# Mutations in a 70-residue minibinder against a DUF1330 domain-containing protein

The target is a DUF1330 domain-containing protein from unclassified Paracoccaceae.

Target sequence: MPILVLKGKINKPYDLWADEFDANDEMRSLKYGIKSRYRGHKVNDPTEVRVVMYAPSLEEFEYHLHTNSDLRALKNAASDDLIYCIAHAA

Starting binder sequence: DEVFTYDSIEEAMEALLERLERLAEEGRPLRFSIRMANGKEWAFVFEFSGEGPEEDAEALRALLESLEAN

All structures here are computer models, and the effects on binding are predicted from them rather than measured.

(1) Asn70Thr changes the binder's last residue, which makes a backbone hydrogen bond with target Lys7. The mutation is predicted to leave binding about the same, and the starting design is retained. Thr70 only grazes target Lys7 and Arg50, so the lost bond probably contributes little, as is common at a chain end.

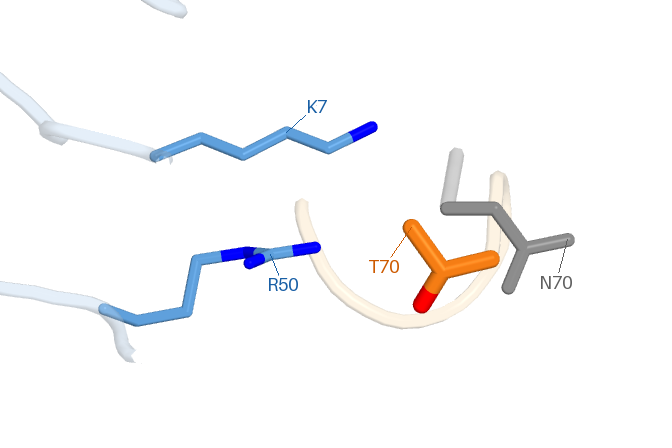
Asn70Thr beside target Lys7 and Arg50, with the old side chain in gray, the new one in orange and target residues in blue. Throughout, dashed lines are the polar contacts of just the one model drawn; only those that persist from model to model count as bonds in the text.

(2) Ala62Gly, Leu63Ile and Glu65Arg alter the binder's second helix. Ala62 rests on target Ile86, Leu63 lies against target Tyr38 and Val52, and Glu65 just reaches Ile86. Together they are predicted to weaken binding greatly and are dropped. The complex cannot be modelled reliably, so the new contacts are unknown. Glycine and the β-branched isoleucine suit helices less well than the residues they replace, which may unsettle this face, but no single mutation can be blamed.

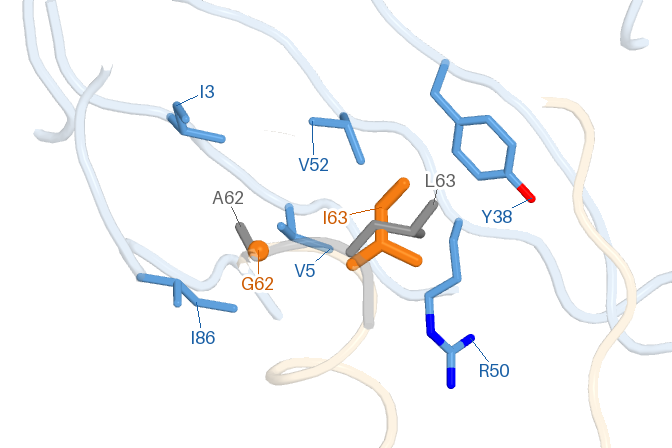
Leu63Ile and Ala62Gly with target Ile3, Val5, Tyr38, Arg50, Val52 and Ile86.

(3) Lys40Glu reverses a charge on the binder's third strand, where Lys40 lies near the similarly positive target Lys42. This is predicted to strengthen binding, and the mutant becomes the best design so far. Glu40 lies against Lys42 and forms a salt bridge with it. Turning repulsion into attraction likely explains the gain, even though binder Arg31 now approaches another positive residue, target Arg39.

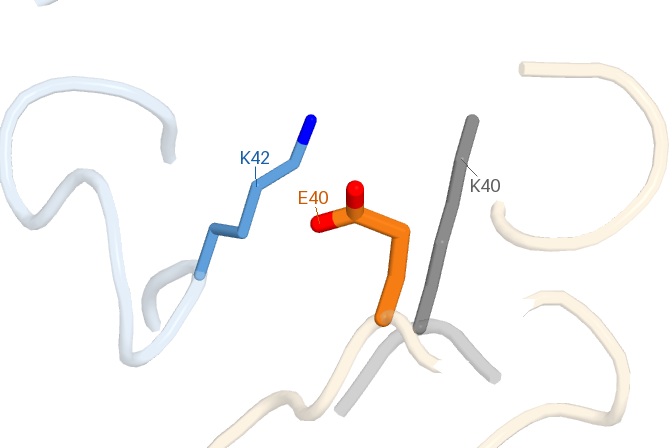
Lys40Glu with target Lys42.

(4) Phe32Met, Glu41Gln and Phe44Pro change the binder's second and third strands. Phe32 contacts target Tyr38, Glu41 pairs its backbone with target Val43, and Phe44 covers target Arg39 and Gly40. The mutant is predicted to weaken binding sharply and is discarded. Gln41 keeps its pairing, but Met32 has no stable contact, Pro44 only brushes Tyr38, and binder Val45 loses its backbone bond and packing with Arg39. Proline lacks an amide hydrogen and fits strands poorly, making it a plausible cause, although two aromatic rings are also lost.

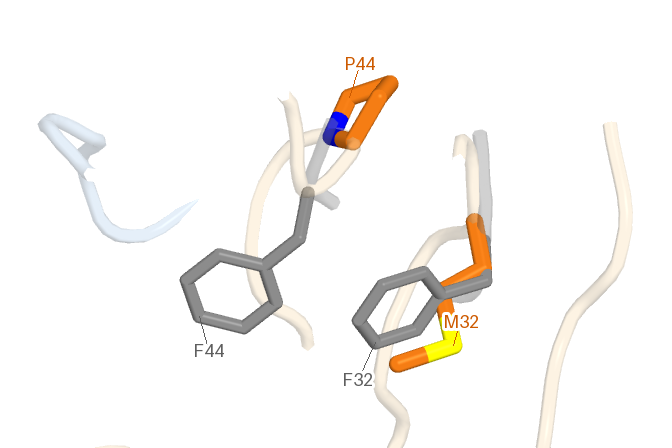
Phe44Pro and Phe32Met, with the earlier binder superimposed on the mutant's pose and no target residue near enough to draw.

(5) Ala59Gly and Leu63Ala shorten two residues on the binder's second helix. Ala59 touches target Arg37 and Tyr38, while Leu63 touches target Tyr38 and Val52. The pair is predicted to weaken binding and is not kept. Gly59 trades its packing for a backbone hydrogen bond with target Tyr54, and Ala63 reaches Tyr38 but not Val52. New polar contacts, including a salt bridge from binder Glu51 to target Lys35, apparently do not make up for the lost nonpolar surface.

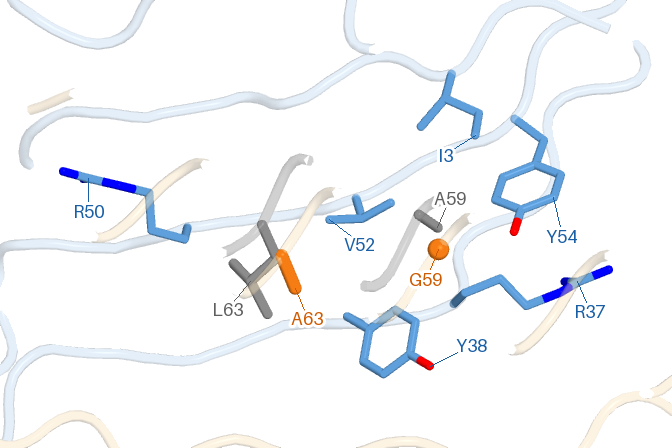
Ala59Gly and Leu63Ala with target Ile3, Arg37, Tyr38, Arg50, Val52 and Tyr54.

(6) Glu55Lys and Ser66Pro fall in the same helix. Glu55 has packing and a backbone hydrogen bond with target Tyr54, and Ser66 lightly touches target Val5, Lys7 and Arg50. Predicted to weaken binding, the mutations are set aside. Lys55 preserves both Tyr54 contacts, Pro66 grazes only Val5, and binder Phe44 loses contact with target Arg39. Distortion of the helix by proline is a likely explanation, though the charge reversal is not tested separately.

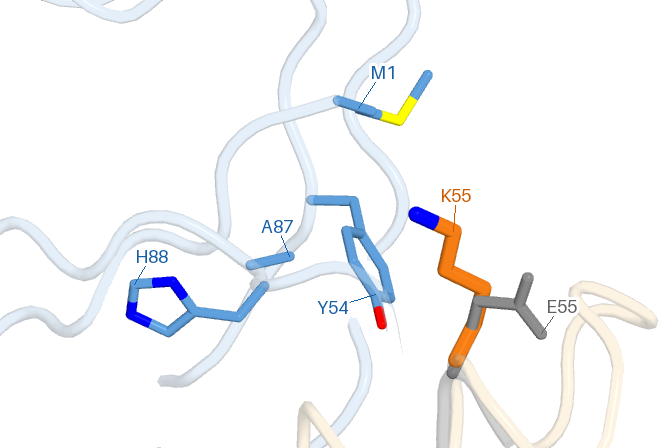
Glu55Lys with target Met1, Tyr54, Ala87 and His88.

(7) This mutant combines Glu18Ala, Glu41Gln and Phe46Asn. Glu18, in the binder's first helix, has no regular target contact. On the third strand, Glu41 pairs with target Val43 and Phe46 lies against target Arg37 and Tyr38. The combination is predicted to strengthen binding, and all three mutations join Lys40Glu in the best design so far. Ala18 stays off the interface, Gln41 keeps the pairing, and Asn46 touches Tyr38. In the adjoining binder loop, Glu47 and Ser49 lose hydrogen bonds to Arg37, while Phe48 settles onto target Phe21, Asp25 and Ser36. The smaller Asn46 may permit this rearrangement, but removing two negative charges could also contribute.

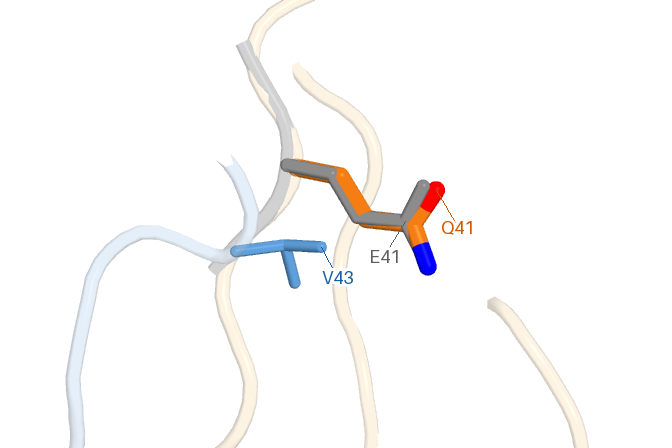
Glu41Gln with target Val43.

(8) Trp42Ser, Glu58Asn and Asn70Arg are made together. Trp42, on the binder's third strand, nestles among target His41, Lys42, Glu48, Val49 and Arg50. Glu58 in the second helix touches target His88, and Asn70 skims target Lys7. They are predicted to weaken binding severely, and none is retained. No dependable bound structure emerges. Loss of the broad tryptophan ring is the most plausible cause, although its effect is not isolated.

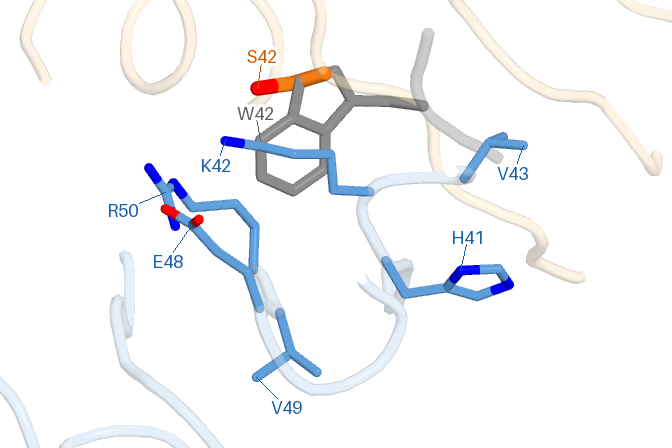
Trp42Ser, superimposed on the earlier design's pose, with target His41, Lys42, Val43, Glu48, Val49 and Arg50.

(9) Leu20Ile, Phe32Tyr and Glu55Ile affect binder residues near target tyrosines. Leu20 in the first helix grazes target Tyr38, Phe32 lies against it, and Glu55 makes a backbone hydrogen bond with target Tyr54. The set is predicted to weaken binding greatly and is rejected. Ile20 and Tyr32 keep the earlier contacts, but Ile55 leaves the interface and binder Ala59 no longer touches Tyr54. A looser hold on Tyr54, or burial of the new hydroxyl at position 32, may be costly, but the contacts do not clearly explain so large an effect.

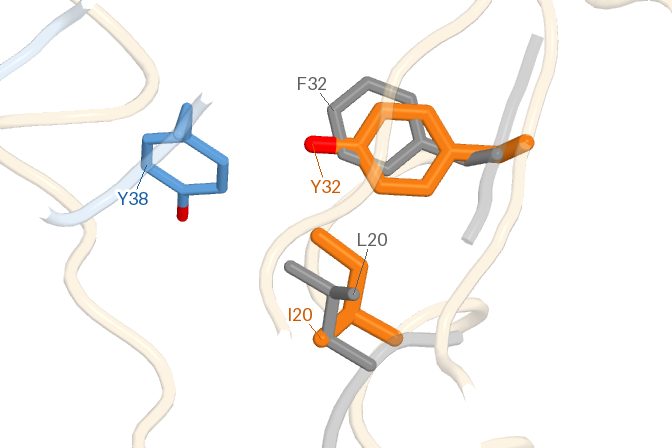
Phe32Tyr and Leu20Ile with target Tyr38.

(10) Gln41Thr changes the binder residue that touches target Val43 and pairs with its backbone. Predicted binding is essentially unchanged, so Gln41 stays. Thr41 makes the same contacts, presumably because strand pairing depends on the main chain. Binder Ala59 again loses target Tyr54, suggesting that this contact matters little.

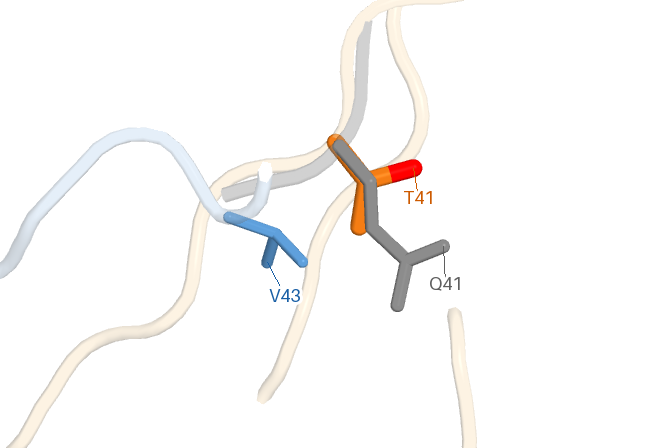
Gln41Thr with target Val43.

(11) Phe44Asp, Glu51Phe and Ala69Asp span the binder's third strand, the following loop and the second helix. Phe44 covers target Arg39 and Gly40, whereas Glu51 and Ala69 only brush target Arg37 and Lys7, respectively. This mutant is predicted to weaken binding by a wide margin and is not adopted. Asp44 forms a salt bridge with Arg39 and a hydrogen bond with target Tyr14, Phe51 contacts target Met1, Lys35 and Tyr54, and Asp69 forms a salt bridge with Lys7. However, the backbone bond to Arg39 moves from binder Val45 to Asn46, and binder Phe32 loses target Tyr38. The disturbed strand pairing, perhaps caused by removing the Phe44 ring, seems to outweigh the new salt bridges.

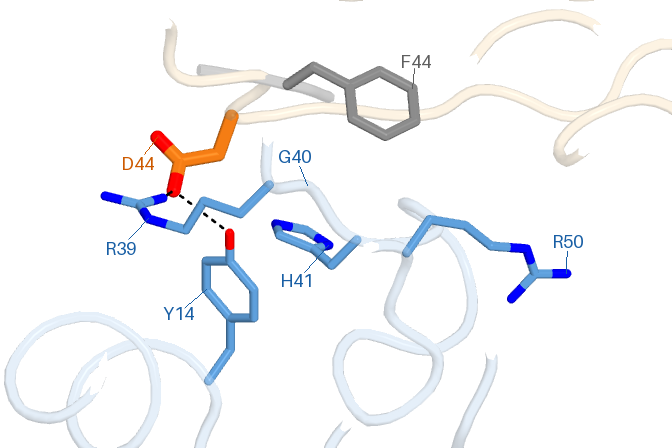
Phe44Asp with target Tyr14, Arg39, Gly40, His41 and Arg50.

(12) Glu40Asp, Glu55Lys and Leu67Glu rearrange the binder's charges. Glu40 has packing and a salt bridge with target Lys42, Glu55 has a backbone bond with target Tyr54, and Leu67, late in the second helix, just reaches target Arg50. Binding is predicted to stay much the same, and the mutations are not carried forward. Asp40 keeps the salt bridge, Lys55 keeps the backbone bond, and Glu67 forms salt bridges with target Lys7 and Arg50. These additions may be offset by binder Leu63 losing target Tyr38. The tolerance of Lys55 here also points toward proline as the problem in mutant 6.

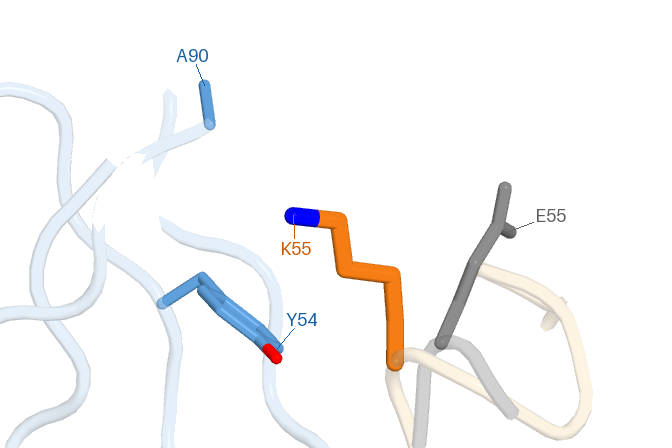
Glu55Lys with target Tyr54 and Ala90.

(13) Ala15Gly accompanies Gln41Thr. Ala15 sits in the binder's first helix without a lasting target contact, and Gln41 pairs with target Val43. No appreciable change in binding is predicted, and the best design so far stands. Gly15 remains off the interface and Thr41 preserves the pairing, which probably explains the neutral result despite a new contact between binder Glu51 and target Lys35.

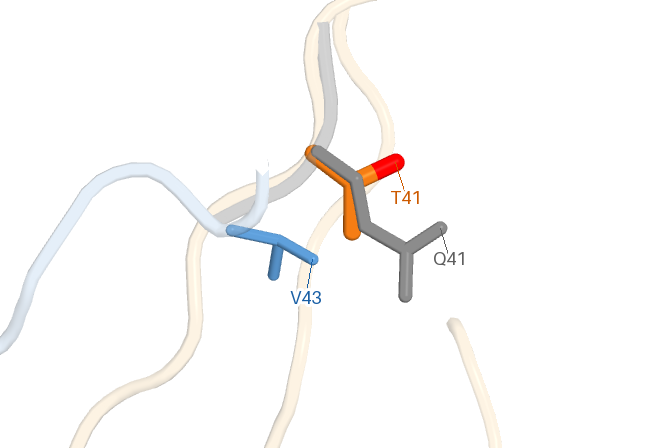
Gln41Thr beside target Val43.

(14) Phe32Tyr, Phe44Trp and Ala59Phe enlarge three binder side chains. Phe32 meets target Tyr38, Phe44 meets target Arg39 and Gly40, and Ala59 meets target Arg37, Tyr38 and Tyr54. The enlargements are predicted to weaken binding drastically and are dropped. The binder cannot be placed on the target with confidence. Crowding is a reasonable guess, but there are no contacts to show which residue is responsible.

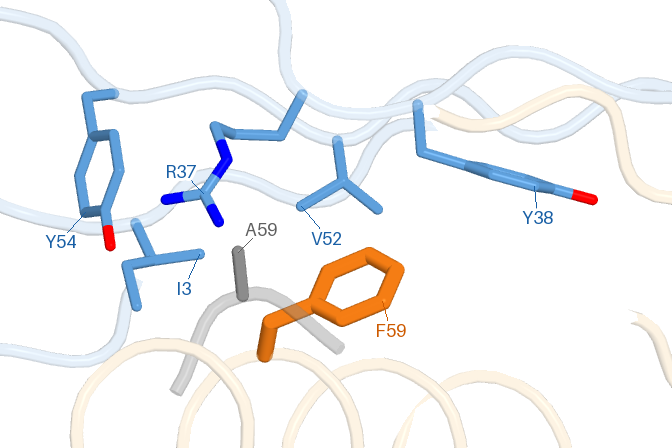
Ala59Phe with target Ile3, Arg37, Tyr38, Val52 and Tyr54.

(15) Gln41Thr is combined with Gly52Glu. Gln41 pairs with target Val43, while Gly52, in the binder loop before the second helix, has no consistent partner. The predicted effect on binding is negligible, and neither mutation is kept. Thr41 maintains the pairing and Glu52 does not engage the target. Salt bridges appear from binder Glu47 to target Arg39 and from binder Glu55 to target Lys35, but seem to add little, perhaps because water competes for these charges.

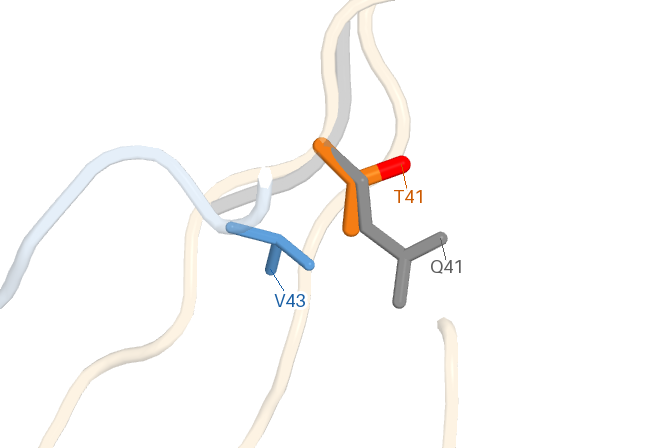
Gln41Thr next to target Val43.

(16) Gln41Ile and Ala59Phe add nonpolar bulk to the binder. Gln41 pairs with target Val43, and Ala59 faces target Arg37, Tyr38 and Tyr54. They are predicted to leave binding about level, so the best design so far is unchanged. Ile41 keeps the pairing, and Phe59 extends its reach to target Ile3 and Val52 without evident benefit. Position 59 can evidently hold a ring, so the result for mutant 14 more likely involves Tyr32, Trp44 or the combined bulk.

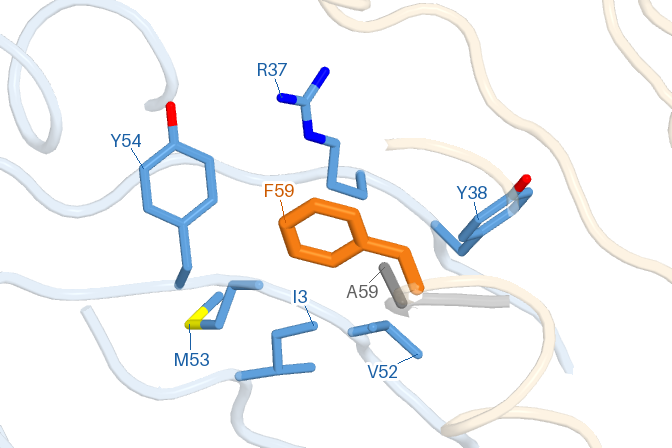
Ala59Phe with target Ile3, Arg37, Tyr38, Val52, Met53 and Tyr54.

(17) Trp42Arg and Asn46Val both lie on the binder's third strand. Trp42 contacts target His41, Lys42, Glu48, Val49 and Arg50, and Asn46 contacts target Tyr38. The pair is predicted to weaken binding greatly and is discarded. Neither new residue holds a target contact, the binder shifts, and its links to target Tyr38, Lys42 and Val43 through Phe32, Glu40 and Gln41 disappear. As in mutant 8, losing tryptophan is the likely cause, and arginine may additionally be repelled by Lys42 and Arg50. A contribution from Val46 cannot be excluded.

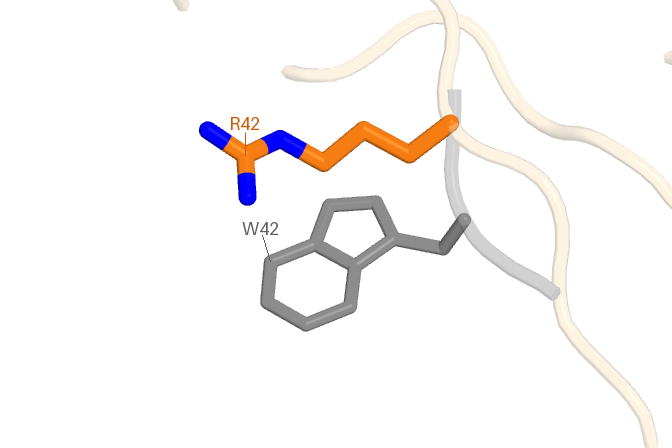
Trp42Arg, with the earlier binder superimposed on the mutant's pose and no target residue near enough to draw.

(18) Phe44Tyr adds a hydroxyl to the binder ring covering target Arg39 and Gly40. This mutation alone is predicted to weaken binding, so Phe44 stays. Tyr44 touches the same residues, and only the seemingly dispensable contact between binder Ala59 and target Tyr54 is lost. The contacts do not explain the result, though the hydroxyl may be partly buried without a hydrogen-bond partner.

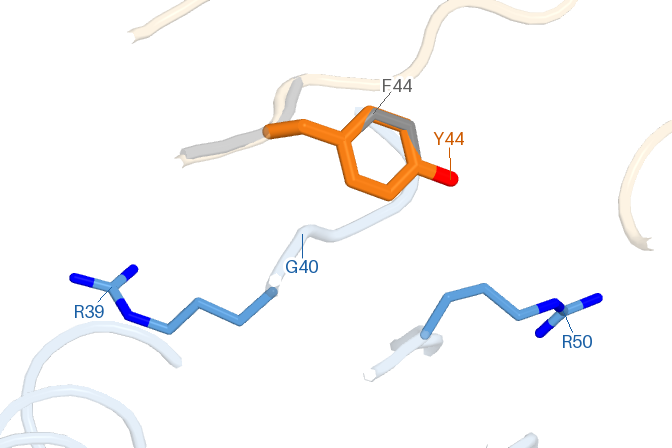
Phe44Tyr with target Arg39, Gly40 and Arg50.

(19) Met13Lys and Glu51Phe change the binder's first helix and the loop after its third strand. Met13 has no persistent target contact, and Glu51 grazes target Arg37. The mutations are predicted to strengthen binding, and both enter the best design so far. Lys13 stays off the interface, Phe51 lies against target Lys35, Arg37 and Tyr54, and binder Phe44 gains target Arg50. The new ring probably helps by covering the tyrosine and the nonpolar stems of the two basic residues, although an indirect effect of Lys13 is possible. This also suggests that Phe51 is not the main liability in mutant 11.

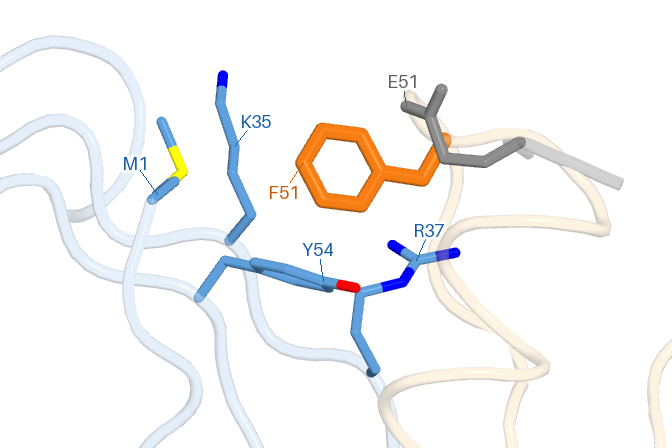
Glu51Phe with target Met1, Lys35, Arg37 and Tyr54.

Mutant 19 is the best design overall. Its mutations, Met13Lys, Glu18Ala, Lys40Glu, Glu41Gln, Phe46Asn and Glu51Phe, are together predicted to strengthen binding greatly relative to the start.

Final binder sequence: DEVFTYDSIEEAKEALLARLERLAEEGRPLRFSIRMANGEQWAFVNEFSGFGPEEDAEALRALLESLEAN

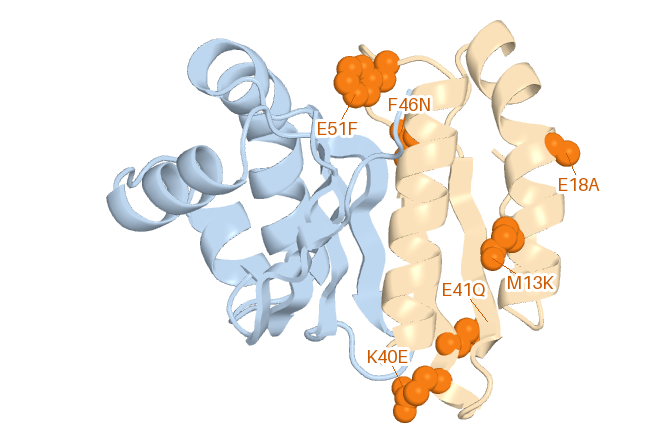
The final complex, with the target in pale blue, the binder in pale orange and side chains that differ from the start as orange spheres.

The predictions favor a binder whose third strand pairs with the target's, joining the backbones of binder positions 41, 43 and 45 to target Val43, His41 and Arg39. Position 41 accepts varied side chains, whereas Trp42 and Phe44 appear to be anchors: every mutant replacing either fares worse, even with tyrosine at 44. An acidic residue is preferred to lysine at binder position 40, opposite target Lys42, although the final model shows packing there without the salt bridge.

Beside the strand, the predictions favor nonpolar cover for target Tyr38 and Val52, supplied collectively by binder Phe32, Ala59, Leu60 and Leu63. They also favor the combination in which Asn46 precedes a loop that lays Phe48 against target Phe21 and its neighbors, and Phe51 against target Lys35, Arg37 and Tyr54. The changes to avoid, judged mostly from combined mutations, are proline in the paired strand or contacting helix, glycine or loss of bulk on that helix's binding face, and several enlargements at once. Extra salt bridges are not expected to make up for lost packing or disturbed strand pairing.